The target was a STAS/SEC14 domain-containing protein from Bacillaceae.

Target sequence: MMLEILNSRDPSTVVVSFAGKATKEDAERLDKHVQVQFKEDEKFNVLAFINDIDGTNFSGIINGFKVDIKRWNQFNKFAVITEMELAGNLASLANYLPGIRVKYFKPFEEEDAWSWILAEGEPE

Starting minibinder: HLSEEELEIYLRPGTAAFILYAVLAEEKGDKKSVEELAREFVEEIIKEFSEDDDELVRSFAEYVRKNREEVIKVFAEGAKRVLAEMRQ

Predicted complex (target, then binder):
């Protein structure tokens, strides 16, 4: 099991840590957590620490996509905190994620990630 | 019960997921074409999603299975755009 659900400083934000291999059981635990904490018409944010997905990227990405399908209409802001080199192409991904805002942060930028998640009235 | 039109909405997050996969494959020096990667990704979606307990996930797998070649094309086109931007 490589997904941990962490304590959050904001009741509308789910904090997760992922390292290594994602499993079907990990996705089920996350989905159950969200089901308990939020009504089906309630939006929530995600702050995800994603580390060391080398060697597991295929299965982990597909399991993450399953959760995305199940919760698509509930996502608001999705902050990704990672050492991975994804930054240069993040704007291009917005074309595929209408209604969800995604932003990438380095681990040393964790407070910036929280500031962005908690900000109100942001431009579209 | 969801129509194909309703299920088609999930091609967008599916494309984003595939783009991430394709970027990681390029970073590892994978020599497969984007089309080959897209086909592998689509086949794994069909395999992994068809046995899921959630009806929406299974319905999406069936949609992908019926529209396999179009989904591969959509995923590959999205990834080619992003990879071209990375190489600029």
């Amino acid at each position: 099991m490589m997904l941990e659900i962490l304590n959050s400083r904001d009741p509308s934000t789910v904090v997760v840590s992922f390292a290594g291999k994602a499993t079907k059981e990990d996705a089920e635990r996350l989905d159950k957590h969200v089901q308990v904490q939020f009504k089906e018409d309630e939006k929530f944010n995600v702050l995800a620490f994603i580390n060391d997905i080398d060697g597991t990227n295929f299965s982990g990405i597909i399991n993450g996509f399953k959760v995305d399908i199940k919760r698509w209409n509930q996502f608001n802001k999705f902050a990704v905190i990672t050492e991975m080199e994804l930054a240069g192409n993040l704007a291009s991904l917005a074309n595929y994620l209408p209604g969800i805002r995604v932003k990438y942060f380095k681990p040393f930028e964790e407070e910036d990630a929280w500031s962005w998640i908690l900000a109100e009235g942001e431009p579209e | 019960h969801l129509s194909e039109e309703e299920l088609e909405i999930y091609l967008r997050p599916g494309t984003a997921a595939f783009i991430l996969y394709a970027v990681l494959a390029e970073e590892k020096g994978d020599k497969k074409s984007v089309e080959e990667l897209a086909r592998e990704f689509v086949e794994e979606i069909i395999k992994e999603f068809s046995e899921d307990d959630d009806e929406l996930v299974r319905s999406f797998a069936e949609y992908v299975r019926k529209n396999r070649e179009e989904v591969i094309k959509v995923f590959a086109e999205g990834a080619k755009r992003v990879l071209a931007e990375m190489r600029q």

All structures and outcomes described here came from computation, and none was measured in an experiment.

## Variant 1: T15E and K28E

Both swaps placed glutamate in the binder's first helix, where Thr15 rested against target Tyr96 and Lys28 grazed target Asp54, Gly55 and Asn57. Predicted affinity was essentially unchanged, and the starting design remained the current lead.

Glu15 still lay against Tyr96, while Glu28 only brushed Gly55. Elsewhere, binder Glu48 gained a salt bridge to target Lys24, and binder Leu20 left target Ile61. These shifts may have offset one another.

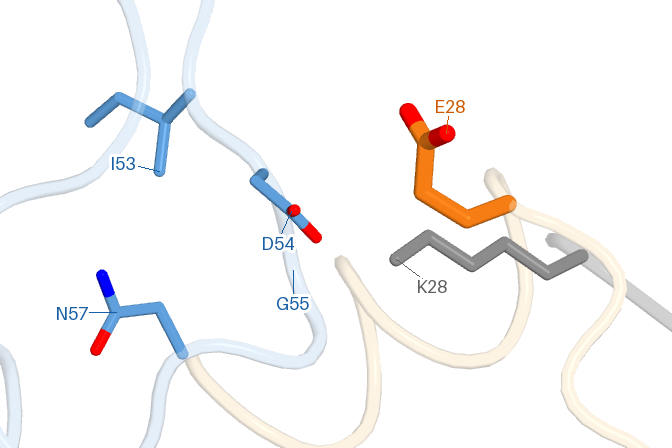
K28E is shown near target Ile53, Asp54, Gly55 and Asn57, with the old side chain gray, the new one orange and target residues blue. Only one of the repeated predictions is pictured each time, with dashes for its possible hydrogen bonds; a bond that most other predictions lack is treated as absent in the text.

## Variant 2: K28E

This time the only swap was at binder Lys28, with its light touch on the target loop around Gly55. The predicted effect was neutral, and the swap was not kept.

Glu28 hydrogen-bonded to the backbone of target Gly55 and Thr56, but binder Leu20 and Leu24 lost their packing on target Ile61 and Met84, respectively. Hydrogen bonds at an exposed edge compete with water and may have added little.

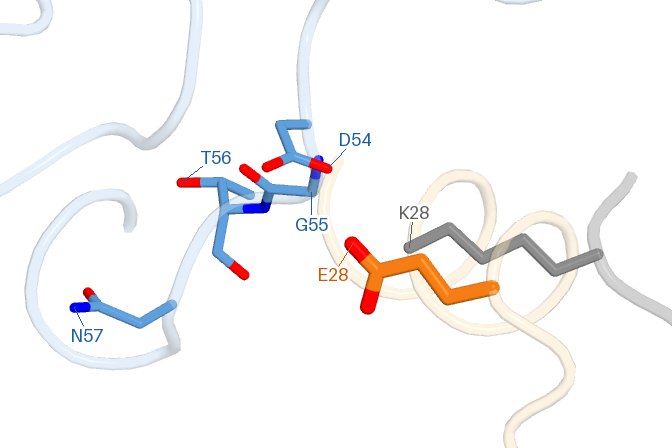
K28E is shown beside target Asp54, Gly55, Thr56 and Asn57.

## Variant 3: Y21H

Tyr21, in the binder's first helix, lay against target Asn57, Phe58 and Ile61. With histidine there, predicted affinity held about level, and the current lead stayed.

The smaller ring gave up Asn57 but still reached Phe58 and Ile61, suggesting that the nonpolar contacts were the useful part of this position.

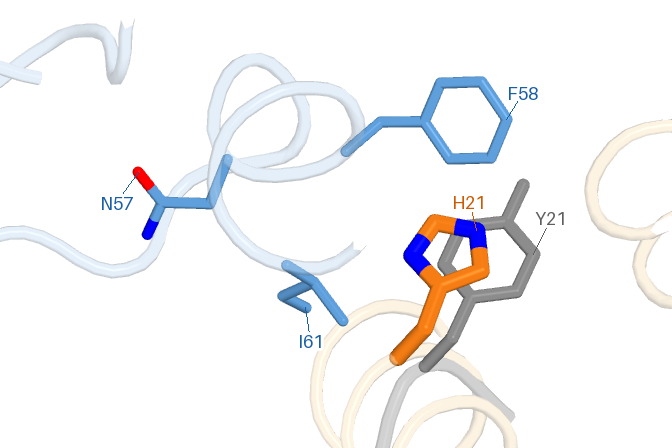
Y21H is shown with target Asn57, Phe58 and Ile61.

## Variant 4: E44Y and V57E

Glu44, in the binder's second helix, leaned on target Phe58 and Ile62. Val57, in the third, sat against target Lys66 and Lys70. The predicted effect of replacing both was strongly negative, and the pair was discarded.

The complex could not be modelled reliably, so no new contacts could be read. A bulky tyrosine may have crowded the interface, or glutamate may have been a poor substitute for a valine that probably touched the lysines' hydrocarbon stems.

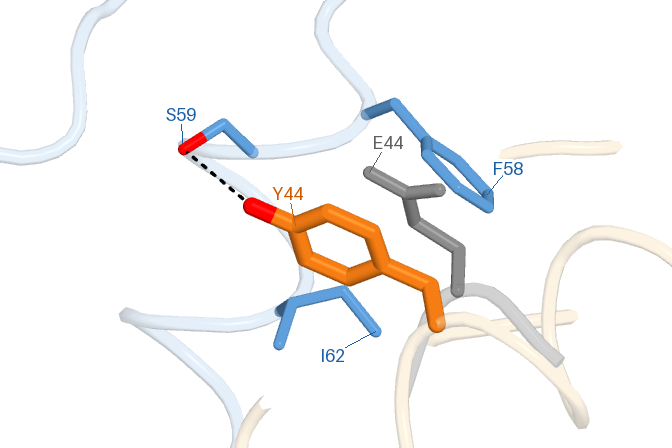
E44Y is shown near target Phe58, Ser59 and Ile62.

## Variant 5: D52N

From the loop after the binder's second helix, Asp52 packed against target Lys66 and formed salt bridges with it and Lys70. Predicted affinity decreased when asparagine took its place, so the swap was dropped.

Asn52 made only glancing contact with Lys66, and binder Leu24 lost target Met84. Because asparagine is close to aspartate in size but uncharged, the missing negative charge was the likely cause.

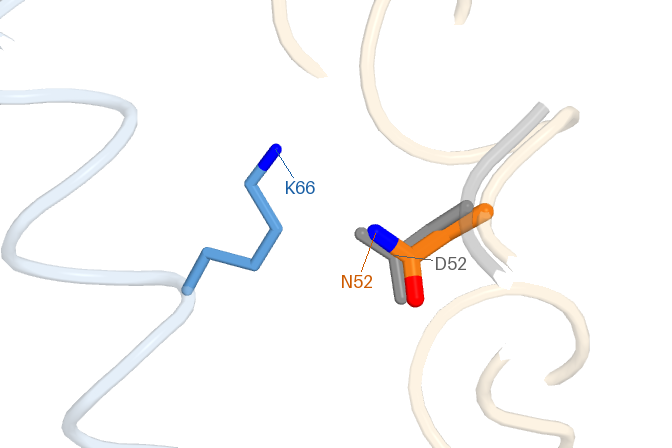
D52N is shown beside target Lys66, with the old binder superimposed on the new pose.

## Variant 6: R12L and K28E

Arg12, in the binder's first helix, lay across target Tyr96 and Pro98, while Lys28 skimmed the target's Gly55 loop. Predicted affinity increased, and the variant became the current lead with both swaps.

Leu12 packed against Tyr96 and Leu97, and Glu28 touched Gly55 and bonded to the backbone there and at Thr56. Binder Ile19 reached target Leu90 and the salt bridge from binder Glu48 to target Lys24 appeared, although binder Leu24 left Met84. Since K28E alone had been neutral, R12L probably supplied the gain, alone or in concert with it. Leucine can cover a nonpolar patch without bringing a charge along.

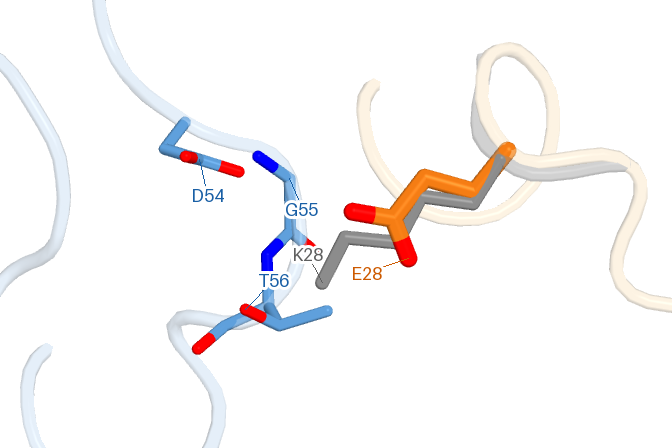
K28E is shown with target Asp54, Gly55 and Thr56, the old binder overlaid on the new pose.

## Variant 7: E43D

Glu43, in the binder's second helix, had no lasting contact with the target. Shortening it made no appreciable difference to predicted affinity, and the swap was not adopted.

Asp43 also stayed clear of the target, although binder Leu20 picked up target Leu86. A swap that preserved charge away from the interface probably had little to alter.

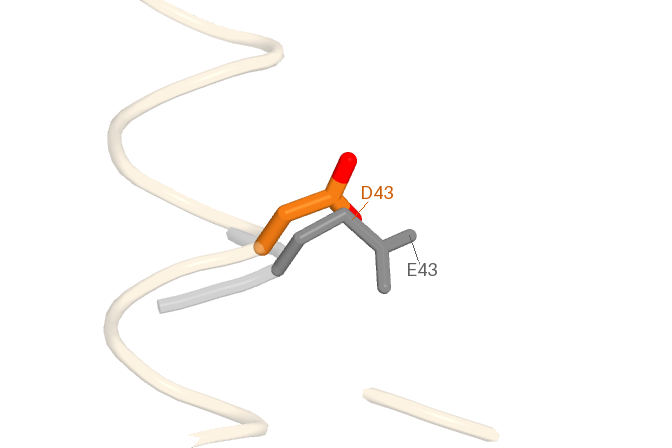
E43D is shown, with no target residue near enough to be drawn.

## Variant 8: F49I

Phe49, in the binder's second helix, nestled among target Ile62, Phe65, Lys66 and Ile69. With isoleucine, predicted affinity decreased sharply, and the current lead was retained.

Ile49 reached only Lys66. Binder Val57 gained Ile69, but Glu48 lost its bonds to target Lys24 and Lys66, and Glu28 its bond to target Gly55. Hydrophobicity alone was evidently insufficient: the shorter, branched side chain probably could not span the surface that the ring had covered.

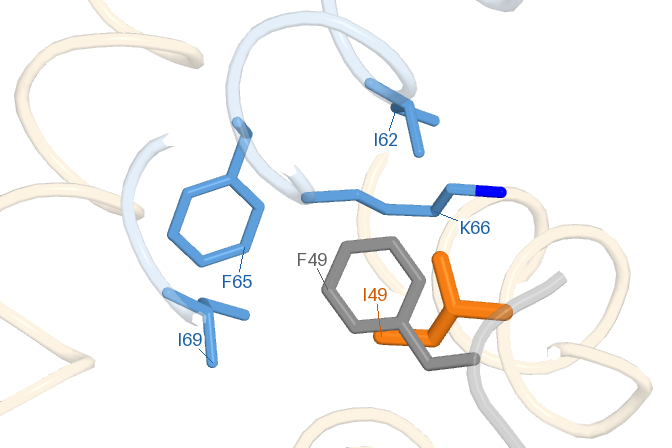
F49I is shown among target Ile62, Phe65, Lys66 and Ile69.

## Variant 9: L12E and E28R

Binder Leu12 covered target Tyr96 and Leu97, and binder Glu28 bonded to the backbone of target Gly55 and Thr56. The predicted effect was negative, and neither swap was carried forward.

Glu12 merely skimmed Tyr96, Leu97 and Pro98, while Arg28 lost the hydrogen bonds and just brushed Thr56. Position 28 had earlier accepted either charge, which made glutamate on the nonpolar patch the likelier cause, though the swaps were not separated.

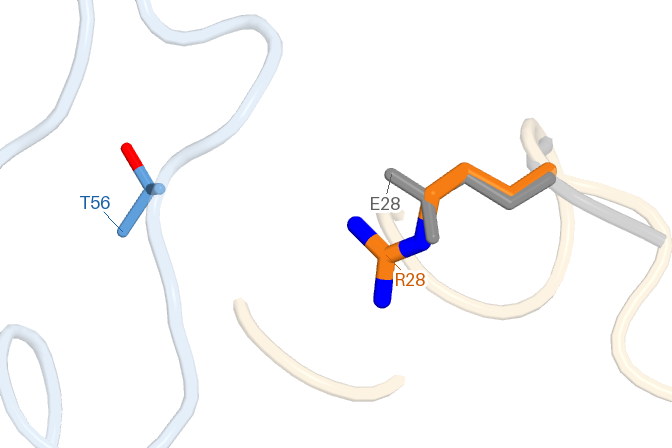
E28R is shown near target Thr56, with the old binder laid over the new pose.

## Variant 10: F49Q and F60V

Binder Phe49 spanned target Ile62, Phe65, Lys66 and Ile69, and Phe60, from the third helix, also met Phe65 and Ile69. Replacing both rings had a large negative predicted effect, and the variant was set aside.

Gln49 touched Ile62 and hydrogen-bonded to its backbone, while Val60 kept only Ile69. Contacts along the first helix were reshuffled, and binder Ala17 also left Phe65. Uncovering that target ring probably cost more than a hydrogen bond could repay, although each swap's share was unknown.

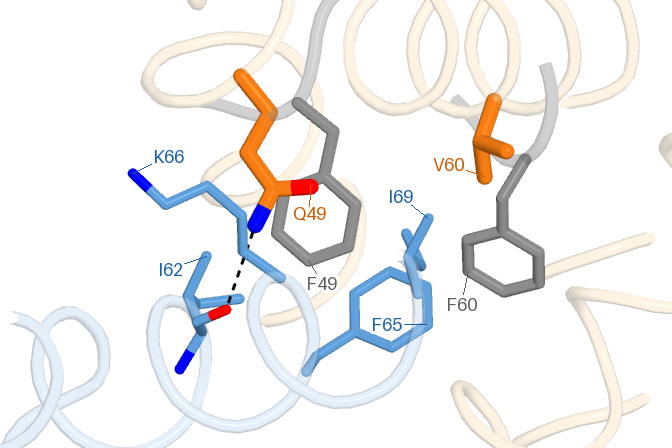
F49Q and F60V are shown with target Ile62, Phe65, Lys66 and Ile69.

## Variant 11: L20M and E48Q

Leu20, in the binder's first helix, touched target Ile61. Glu48, in the second, had a salt bridge to target Lys24 and a backbone hydrogen bond to Lys66. Predicted affinity decreased, leaving the current lead in place.

Met20 lay against target Leu86 instead, and Gln48 traded its former bonds for a hydrogen bond to target Asn63. Either the lost charge or the altered packing could have been responsible.

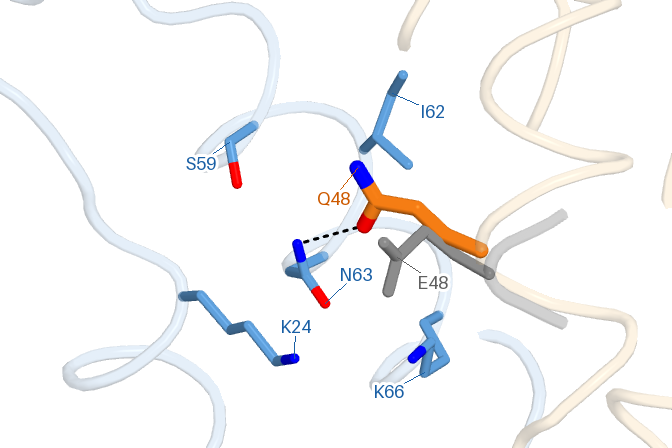
E48Q is shown with target Lys24, Ser59, Ile62, Asn63 and Lys66.

## Variant 12: G14V and D54M

Gly14, in the binder's first helix, scarcely reached target Phe65, and the binder's loop residue Asp54 rested on target Lys70. The predicted effect of the pair was negative, so it was not kept.

Val14 packed against Phe65 and Met54 stayed on Lys70. However, binder Ala17 and Ile45 lost Phe65, with Ile45 moving to Ile62, and binder Leu20 lost Ile61. The added valine may have displaced existing packing, and removing an acid beside a lysine may also have hurt.

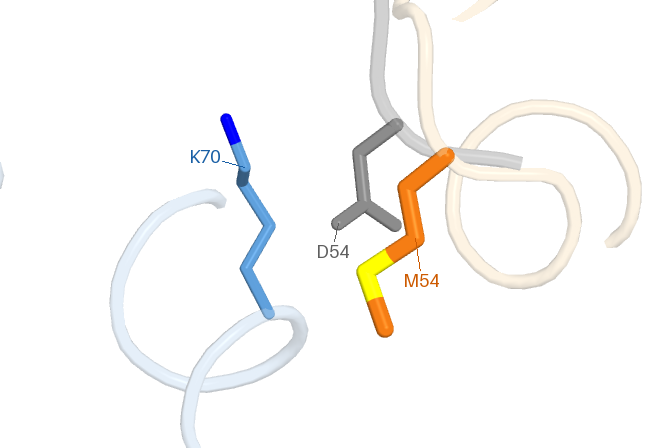
D54M is shown next to target Lys70.

## Variant 13: E44D and D52N

Binder Glu44 lay along target Phe58 and Ile62, while binder Asp52 paired with target Lys66 and Lys70. A steep decrease in predicted affinity followed, and both swaps were dropped.

Asp44 no longer reached Phe58, and Asn52 again lacked the salt bridges. Binder Leu12 also lost target Leu97, and Glu48 its backbone bond to Lys66. D52N alone had done less damage to the starting design, so the shorter side chain at 44 may have added to the loss.

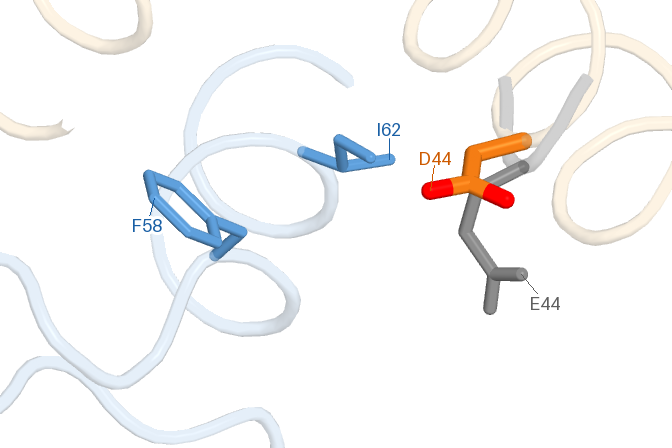
E44D is shown beside target Phe58 and Ile62.

## Variant 14: L12T and A17V

In the binder's first helix, Leu12 rested on target Tyr96 and Leu97, and Ala17 on target Phe65. Predicted affinity decreased with these swaps, and the current lead stood.

Thr12 touched Tyr96 and Pro98, as arginine had, but missed Leu97. Val17 kept Phe65, while binder Leu20 and Phe41 lost target Ile61 and the Glu48 salt bridge disappeared. Threonine may have covered the patch poorly, or valine may have wedged the surfaces apart. Both also favor helices less than the residues they replaced.

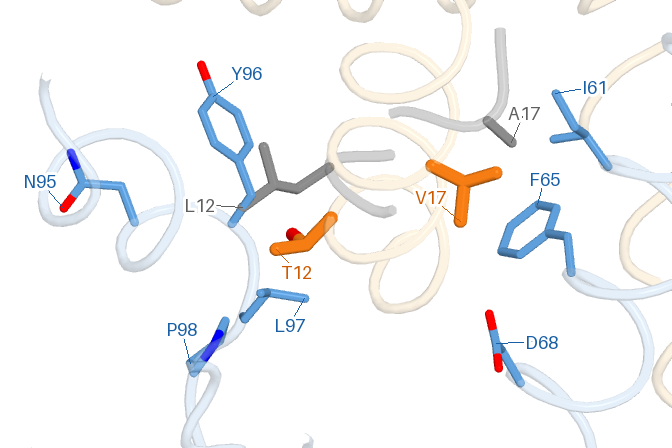
L12T and A17V are shown with target Ile61, Phe65, Asp68, Asn95, Tyr96, Leu97 and Pro98.

## Variant 15: S50G and D52E

Ser50, near the end of the binder's second helix, had no steady partner on the target, whereas Asp52 was salt-bridged to target Lys66 and Lys70. The predicted effect was positive, and both swaps entered the current lead.

Gly50 made no lasting contact, and Glu52 kept Lys66 but not Lys70. Binder Glu48 and Val57 gained packing on target Ile62 and Ile69, respectively. Binder Glu28 bonded to target Thr56, while hydrogen bonds from Glu28 to Gly55 and Glu48 to Lys66 were lost. A longer acid and a more flexible backbone may have let the helices settle better, but neither swap was tested alone.

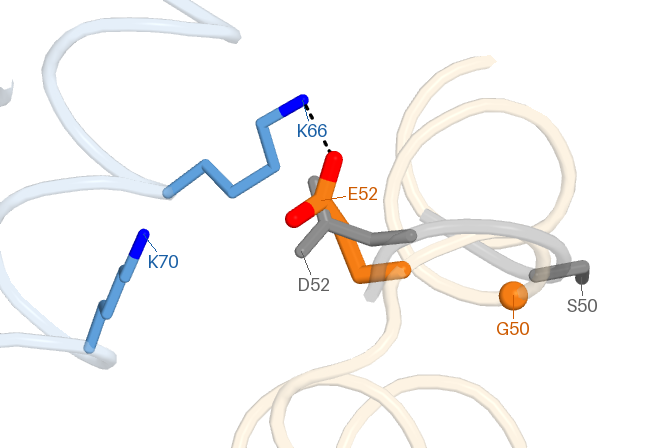
D52E and S50G are shown with target Lys66 and Lys70.

## Variant 16: A16I

Ala16, in the binder's first helix, came only just within reach of target Leu90 and Leu93. Isoleucine increased predicted affinity, and this variant took over as the current lead.

Ile16 packed against Leu90, Leu93 and Leu97, although binder Glu48 left target Ile62. The larger nonpolar side chain probably filled space that alanine had left open among the leucines.

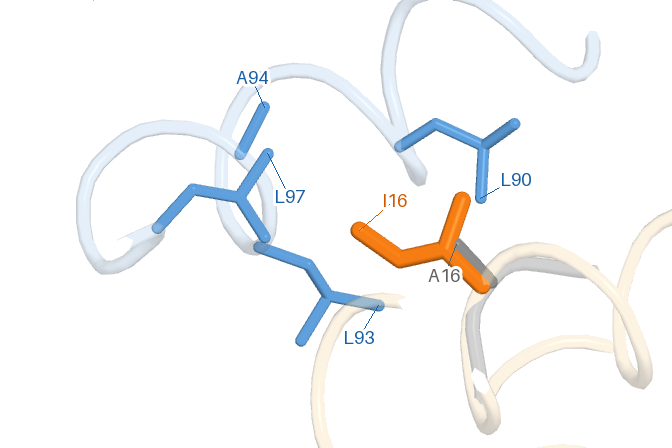
A16I is shown among target Leu90, Leu93, Ala94 and Leu97.

## Variant 17: I45E and D54S

Ile45, in the binder's second helix, pressed against target Phe65, and binder Asp54 lay on target Lys70. The predicted effect was severely negative, and neither swap was retained.

No trustworthy binding arrangement emerged. Burying a charge against Phe65 was a plausible cause, though the loss of the acid near Lys70 could also have contributed.

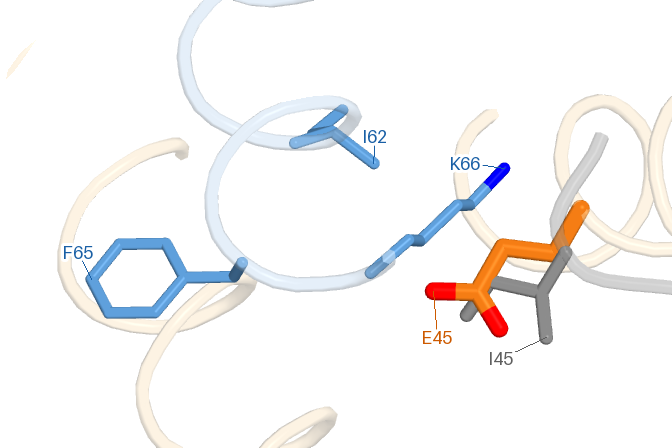
I45E is shown near target Ile62, Phe65 and Lys66.

## The final design and the target's preferences

The best design overall was variant 16, carrying R12L, A16I, K28E, S50G and D52E. Its interface was modelled with confidence, and its predicted affinity was far above that of the starting design.

Final sequence: HLSEEELEIYLLPGTIAFILYAVLAEEEGDKKSVEELAREFVEEIIKEFGEEDDELVRSFAEYVRKNREEVIKVFAEGAKRVLAEMRQ

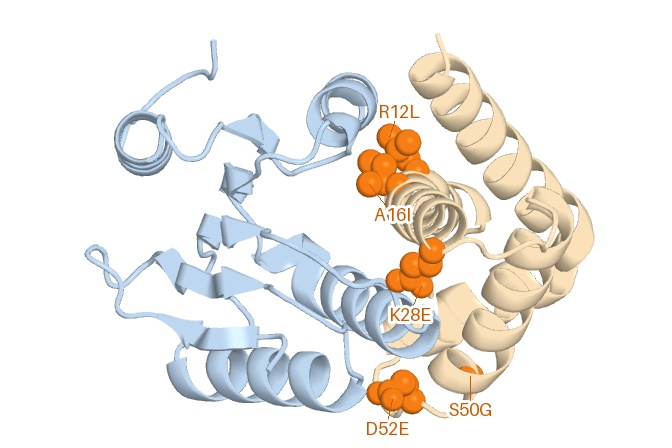
The whole final complex is shown with the target pale blue, the binder pale orange and the side chains that differ from the start as orange spheres.

The predictions favored close nonpolar coverage of the target's helical face at Phe58, Ile61, Ile62, Phe65 and Ile69. Binder Phe41, Ile45, Phe49, Val57 and Phe60 carried much of it, with the clearest evidence for a large aromatic side chain at 49. On the neighboring target patch of Leu90, Leu93, Tyr96 and Leu97, they favored sizeable aliphatic residues, namely leucine at binder position 12 and isoleucine at 16.

At the rim, they favored an acid at binder position 52 facing target Lys66 and, less certainly, acids at 48 and 54 near target Lys24 and Lys70. Binder positions 21, 28 and 43 tolerated the swaps tested alone there.

The predictions argued against shrinking Phe49 or neutralizing position 52. On the weaker evidence of paired swaps, they also disfavored polar or charged residues at binder positions 12, 45 and 57, extra bulk at 14 and 17 beside target Phe65, and either tyrosine or aspartate in place of Glu44.